# Edits to a helical minibinder against a phage tail assembly protein

A proline at the start of a target helix sat at the center of the binding site, where both helices of a 78-residue minibinder met it. The target was a phage tail assembly protein from Eubacteriales. All structures and outcomes here were computed, and none came from an experiment.

Target sequence: MTTVYDFELPKGYVDSAGEIHRRGKMRLATAGDEISATKDPRVLGNPSYLTVVILSRVIVELEGMDVIAPTTVEQLFTADLAFLQDMYQRINDVEPPVMQVVCPSCGCVHEVPINFTREG

Starting binder: SRLERFIKRRNEIKFIINVYSKMIAKYGRVLQDVIENREKGDKEAEQLIKDLIDLLKLVKKLRAMAKQQLADLIAAFQ

Co-folded model of the target and the binder:
Amino acid sequence: MTTVYDFELPKGYVDSAGEIHRRGKMRLATAGDEISATKDPRVLGNPSYLTVVILSRVIVELEGMDVIAPTTVEQLFTADLAFLQDMYQRINDVEPPVMQVVCPSCGCVHEVPINFTREG
Amino acid sequence: SRLERFIKRRNEIKFIINVYSKMIAKYGRVLQDVIENREKGDKEAEQLIKDLIDLLKLVKKLRAMAKQQLADLIAAFQ
């Protein structure tokens, strides 16, 4: 079972030094992640802040970054945020994130993993 | 544009509503299973039931607030 998925952001996170960070890893969310996020004081005051808290918990790597904090998520470009929200929903679905492909020669159906990177 | 900003914000709110809705469904099923399968006097099961009820109340409140945020956004755009 895959518990960590690679991704590449469409735009990339721009840090305070101007460096752009595009590649990262997202792990599956646990019940603990979701429960902890709903109890965060910032979420209790603003339910929309859930996005920031839950993504900051499950993004385990953004290449070149030592720490990924809620403020990192707050500073993402809107296209990158939308990408990560979509990825979160897909990898945490009951069914694994695969797509079906049909071999043109034999008509066999194959399942391949959805690739969240440009190299797929 | 004003429309693009509206659609972006709407989709952001829809995302969190979806997460809250899935939590309500998931922990509602767990709660029902614990209630159906508990033995009388099982203090661990009774504590879990109480905690799940409290969690469900919290998440339903957060979802209601998020639904209000969506309604306010739609009203302001129109």
């Amino acid at each position: 079972m895959t518990t960590v998925y690679d991704f590449e952001l469409p735009k990339g996170y721009v840090d305070s030094a101007g460096e752009i960070h595009r590649r990262g890893k997202m792990r599956l969310a646990t019940a603990g992640d979701e429960i902890s996020a709903t109890k965060d004081p910032r979420v209790l005051g603003n339910p929309s802040y859930l996005t920031v808290v839950i993504l900051s918990r499950v993004i385990v790597e953004l290449e070149g970054m030592d720490v990924i904090a809620p403020t990192t998520v707050e500073q993402l470009f809107t296209a990158d945020l939308a990408f990560l929200q979509d990825m979160y929903q897909r990898i945490n679905d009951v069914e694994p994130p695969v797509m079906q492909v049909v071999c043109p020669s034999c008509g066999c159906v194959h399942e391949v993993p959805i690739n969240f990177t440009r190299e797929g | 544009s004003r429309l693009e900003r509206f659609i972006k914000r709407r989709n952001e709110i829809k995302f969190i509503i979806n997460v809250y809705s899935k939590m309500i469904a998931k922990y509602g099923r767990v709660l029902q299973d614990v209630i159906e399968n508990r033995e009388k006097g099982d203090k661990e099961a009774e504590q879990l039931i109480k905690d799940l009820i409290d969690l469900l109340k919290l998440v339903k409140k957060l979802r209601a607030m998020a639904k209000q945020q969506l309604a306010d956004l739609i009203a302001a755009f129109q």

That proline, P47, was surrounded by binder I16 and Y20 from helix 1 and L62, M65, A66 and Q69 from helix 2. On one side, binder F15 lay against target T51, Q85, Y88 and Q89. On the other, binder M23 and K26 met target E34.

## 1. R9->F + F15->Y + I16->Y + K26->R

The helix 1 edits R9->F + F15->Y + I16->Y + K26->R were predicted to be severely damaging and were discarded. Binder R9 had hydrogen-bonded to target S48, F15 and I16 had supplied central packing, and K26 had formed a salt bridge with target E34. This candidate could not be placed reliably, so its contacts were unknown. The tyrosines may have crowded the interface, but no single edit could be blamed.

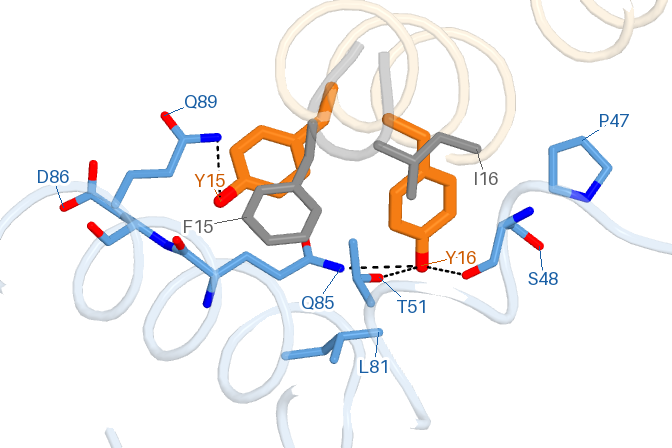
F15->Y + I16->Y near target P47, S48, T51 and Q85, with old side chains gray, new ones orange and target residues blue. Throughout, dashed lines are the polar contacts of just the one model drawn; the text counts only contacts that most of the models share.

## 2. L58->Y

L58->Y in helix 2 was computed to be unfavorable, and leucine stayed. Tyrosine preserved the packing against target T38 and L44 and added a hydrogen bond to the T38 backbone, but binder L62 and A66 lost contact with target P47. The larger ring may have pushed helix 2 away from the proline.

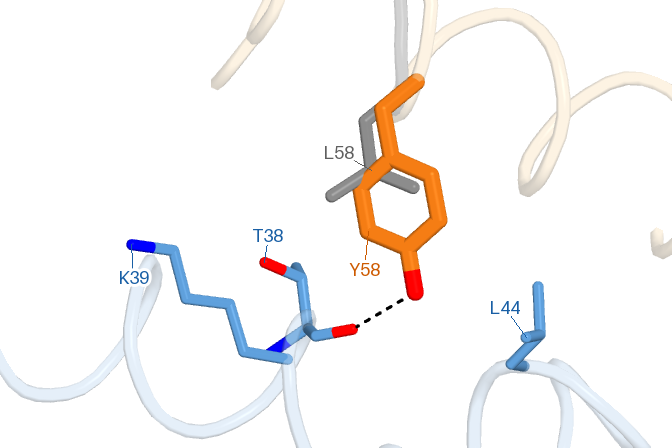
L58->Y beside target T38, K39 and L44.

## 3. Q32->A

Q32->A in helix 1 was predicted to be harmless but was not adopted. Neither side chain touched the target consistently, which fitted the lack of effect.

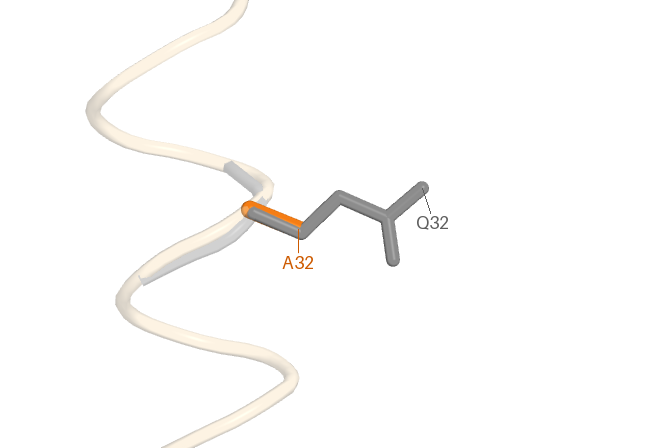
Q32->A, with no target residue near enough to draw.

## 4. L55->I

L55->I in helix 2 brought neither a predicted gain nor a loss and was set aside. Both isomers offered a nonpolar surface to target I35. A new hydrogen bond between binder Y27 and target E34 gave no evident advantage.

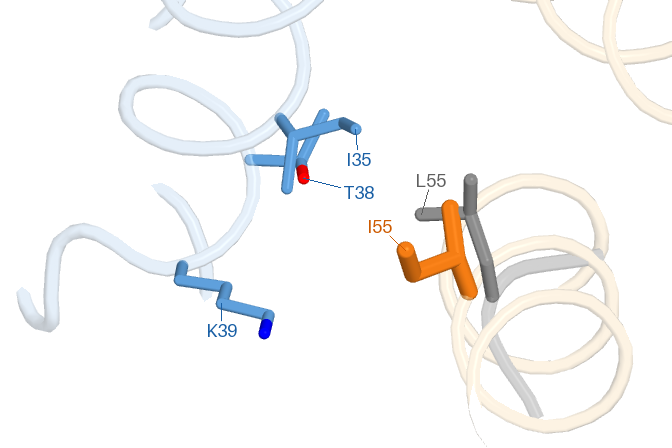
L55->I near target I35, T38 and K39.

## 5. A66->L

A66->L in helix 2 was predicted to be tolerated, without benefit, so alanine remained. Leucine extended the contact from target P47 to S48, while binder Y27 bonded to target E34 and binder L62 reached target L44. Losses may have offset these additions: binder F15 left target Y88, I16 left P47, and Q69 lost its hydrogen bond to S48.

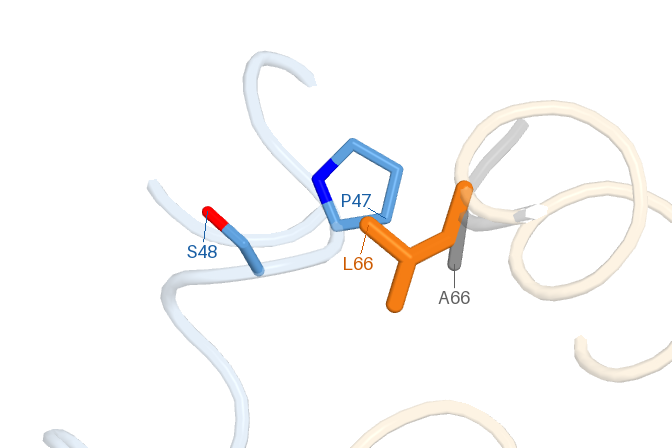
A66->L beside target P47 and S48.

## 6. R9->Y + V19->S + K26->R + L55->W

Together, R9->Y + V19->S + K26->R + L55->W were computed to be neutral and were not kept. Binder Y9 gave up the hydrogen bond to target S48, and the small, polar S19 only grazed target L50, where valine had packed. Arginine preserved the positive charge and salt bridge to target E34, while tryptophan stayed against target I35 and added a hydrogen bond to T38. Neighboring contacts also shifted, so opposing effects may have cancelled.

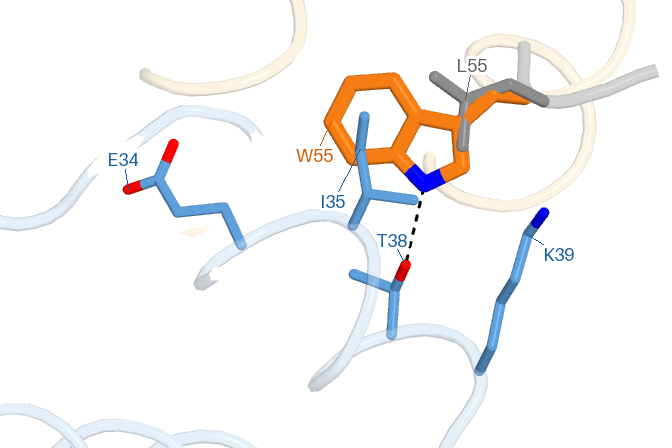
L55->W near target E34, I35, T38 and K39.

## 7. Y20->F

Y20->F in helix 1 was predicted to be advantageous and gave the best design so far. Removing the hydroxyl cost a hydrogen bond to the target P47 backbone, but the ring still lay against T38, P47 and L50, and binder L62 gained contact with target L44. Aromatic packing seemed to matter more here than the bond, which may not have repaid the cost of taking a hydroxyl out of water.

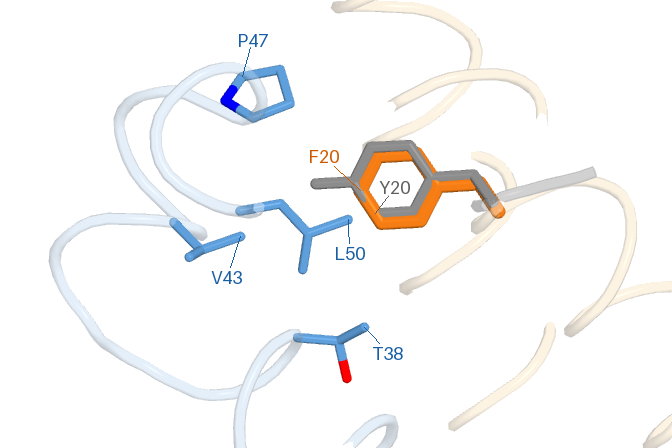
Y20->F among target T38, V43, P47 and L50.

## 8. F15->M + F20->Y + L55->I + V59->N

The candidate with F15->M + F20->Y + L55->I + V59->N was inferior by the score and was dropped. Methionine kept target Q85 and Q89 but no longer covered T51 and Y88 as the broad ring had. Tyrosine regained the bond to target P47 but left T38, and binder I16 lost target P47 and L50. In helix 2, I55 still met target I35, and N59, like valine, only brushed T38. Thinner helix 1 packing was a plausible cause, although the edits were not separated.

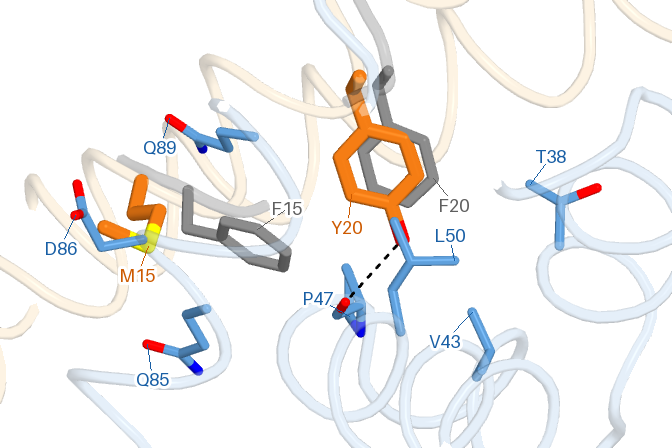
F20->Y + F15->M near target P47, L50, Q85 and Q89.

## 9. L73->N

L73->N, near the end of helix 2, was computed to make little difference and was not retained. Neither residue made lasting contact with the target, so the change in polarity probably fell outside the interface.

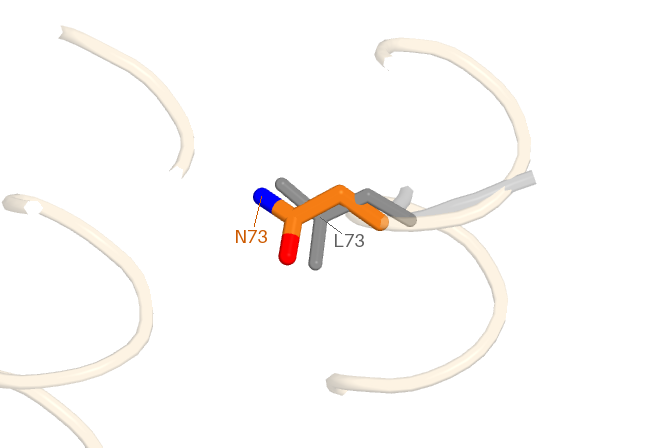
L73->N, with no target residue within drawing distance.

## 10. E12->M

E12->M in helix 1 was level by the score with the best design so far, which stood. Glutamate had only skimmed target L81 and Q85, whereas methionine settled against both and against T78. The contacts did not explain why this added packing brought no gain.

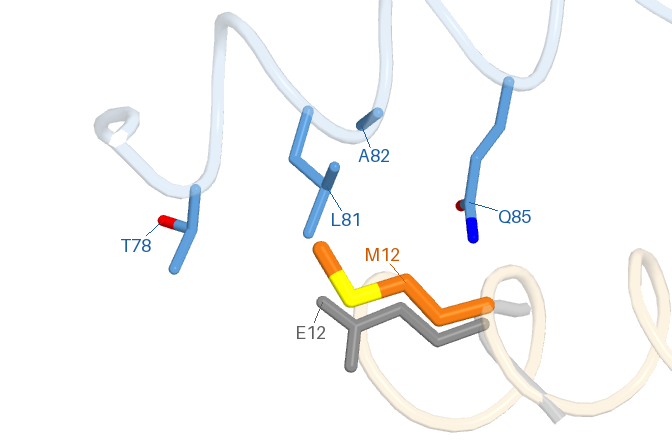
E12->M near target T78, L81, A82 and Q85.

## 11. I16->A

I16->A produced a predicted gain and was carried forward. Isoleucine had touched target P47, S48 and L50, while alanine reached only L50. Further along helix 1, binder K8 gained hydrogen bonds to the target backbone at E74 and L76 and packed against L81. Helix 2 gave up contacts with target V43, P47 and S48. The smaller side chain may have let helix 1 sit more favorably, outweighing those losses.

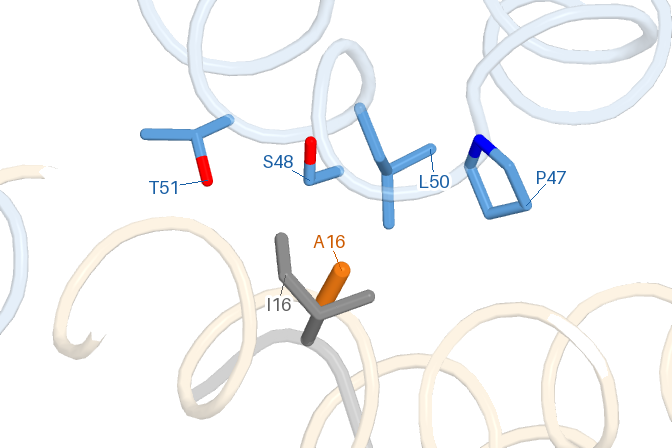
I16->A facing target P47, S48, L50 and T51.

## 12. E12->M + F20->Y + Q32->A + D33->S

The combination E12->M + F20->Y + Q32->A + D33->S was computed to be favorable and became the best design so far. Binder M12 kept glutamate's backbone hydrogen bond to target T51 and its contact with L81, and added packing against T51. Y20 restored the bond to the target P47 backbone, A32 stayed out of contact, and S33, unlike aspartate, bonded to the target P113 backbone. Elsewhere, binder K22 formed a salt bridge with target D93, A16 reached S48, and M23 reached T38.

No edit could take the credit alone. E12->M and Q32->A had each been neutral, and phenylalanine had been superior at position 20, so the gain may have depended on S33, on the combination or on the presence of A16.

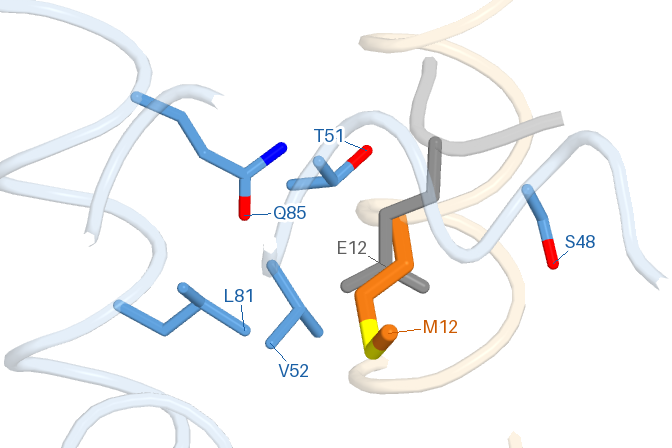
E12->M near target S48, T51, L81 and Q85.

## 13. N11->T + A16->V + Y20->F + V34->L

N11->T + A16->V + Y20->F + V34->L, all in helix 1, were predicted to be harmful together and were rejected. Binder T11 traded a backbone hydrogen bond to target Q85 for contact with A82. Valine added target P47 and T51 to alanine's contacts, but F20 retained only L50, and L34 lost V112. Binder E4 and I13 also parted from target T78 and S48, respectively. Renewed bulk at position 16 may have displaced the helix, consistent with candidate 11, although the other edits could have contributed.

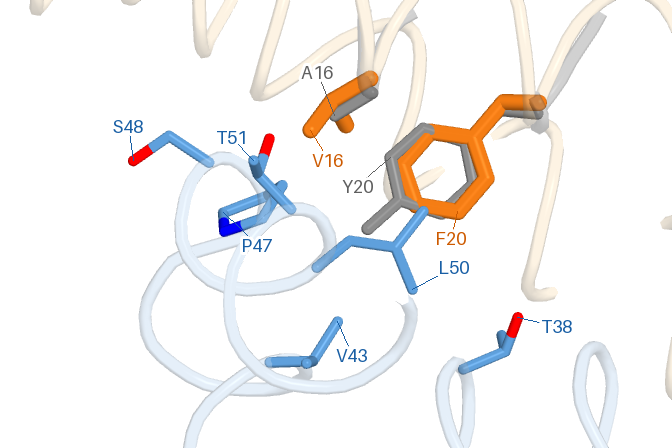
A16->V + Y20->F near target P47, S48, L50 and T51.

## 14. E4->G

E4->G, early in helix 1, was predicted to be tolerated but was not taken up. Glutamate had packed against target T78 and hydrogen-bonded to it, whereas glycine hardly reached it. This peripheral contact apparently contributed little.

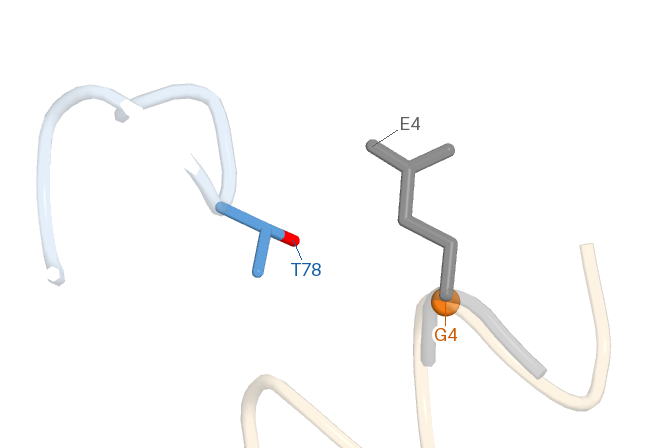
E4->G beside target T78.

## 15. N18->D

With N18->D in helix 1, the prediction was essentially unchanged, and asparagine stayed. Both side chains can accept a hydrogen bond, and both bonded to target Q89. Binder V30 lost contact with target V101 at no evident cost.

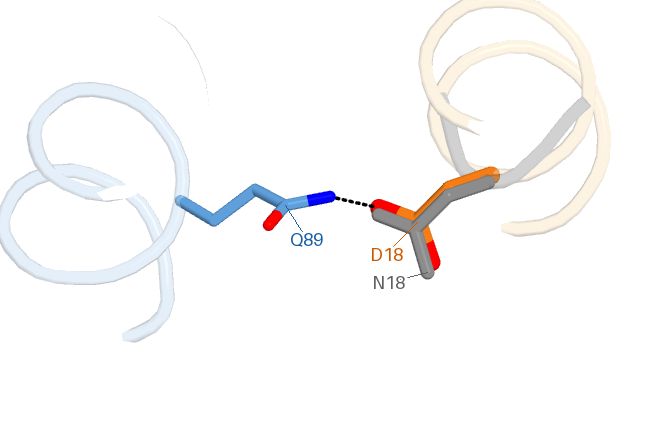
N18->D beside target Q89.

## 16. M23->K

M23->K in helix 1 caused a large predicted loss and was discarded. Methionine had lain across target E34, I35 and T38, but lysine touched only E34, forming a salt bridge. Binder K26 lost its own bridge to that glutamate, and Y27 lost both its bond to E34 and its packing against I35. The new charge appeared to displace existing partners while leaving nonpolar surface uncovered.

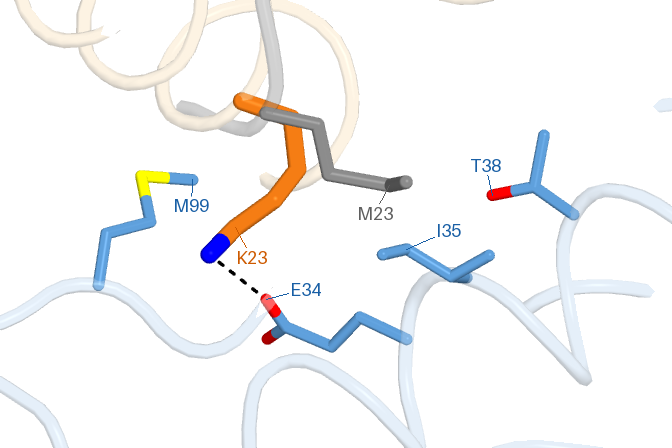
M23->K among target E34, I35, T38 and M99.

## 17. S33->E

S33->E, late in helix 1, was computed to be neutral, and serine was retained. The hydrogen bond to the target P113 backbone disappeared, as did the contact between binder V30 and target V112. The serine bond alone was therefore unlikely to explain candidate 12.

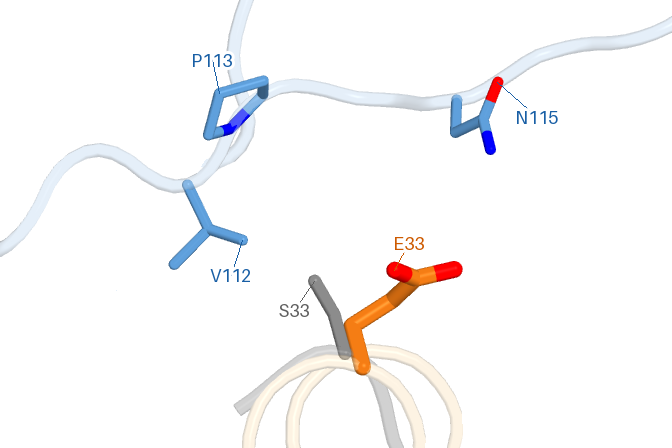
S33->E near target V112, P113 and N115.

## The final design and what the target favored

Candidate 12 was the best overall and was far superior to the start by the score. Its net edits were E12->M + I16->A + Q32->A + D33->S, with position 20 back at tyrosine.

Final binder: SRLERFIKRRNMIKFAINVYSKMIAKYGRVLASVIENREKGDKEAEQLIKDLIDLLKLVKKLRAMAKQQLADLIAAFQ

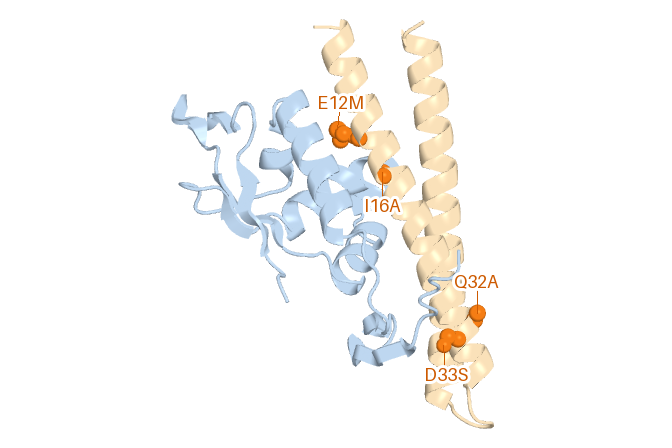
The final complex, with the target pale blue, the binder pale orange and side chains that differ from the start as orange spheres.

The predictions favored an interface carried mainly by binder helix 1. Its core had phenylalanine at 15 against target T51, I54, Q85, Y88 and Q89, a small residue at 16 facing S48 and L50, and an aromatic ring at 20 against P47 and L50. Whether that ring benefited from a hydroxyl seemed to depend on its surroundings. Nonpolar methionine at 23 covered target I35 and T38 and left E34 available to binder K26 and Y27. Helix 2 supported this core with L55, L58, L62 and M65 along target I35, T38 and P47, while binder positions 4, 32, 33 and 73 tolerated the edits tried.

The predictions disfavored lysine at 23 and tyrosine at 58. They also argued against bulk at 16 and, less certainly, against replacing F15. An added hydrogen bond or salt bridge did not compensate when central packing was lost.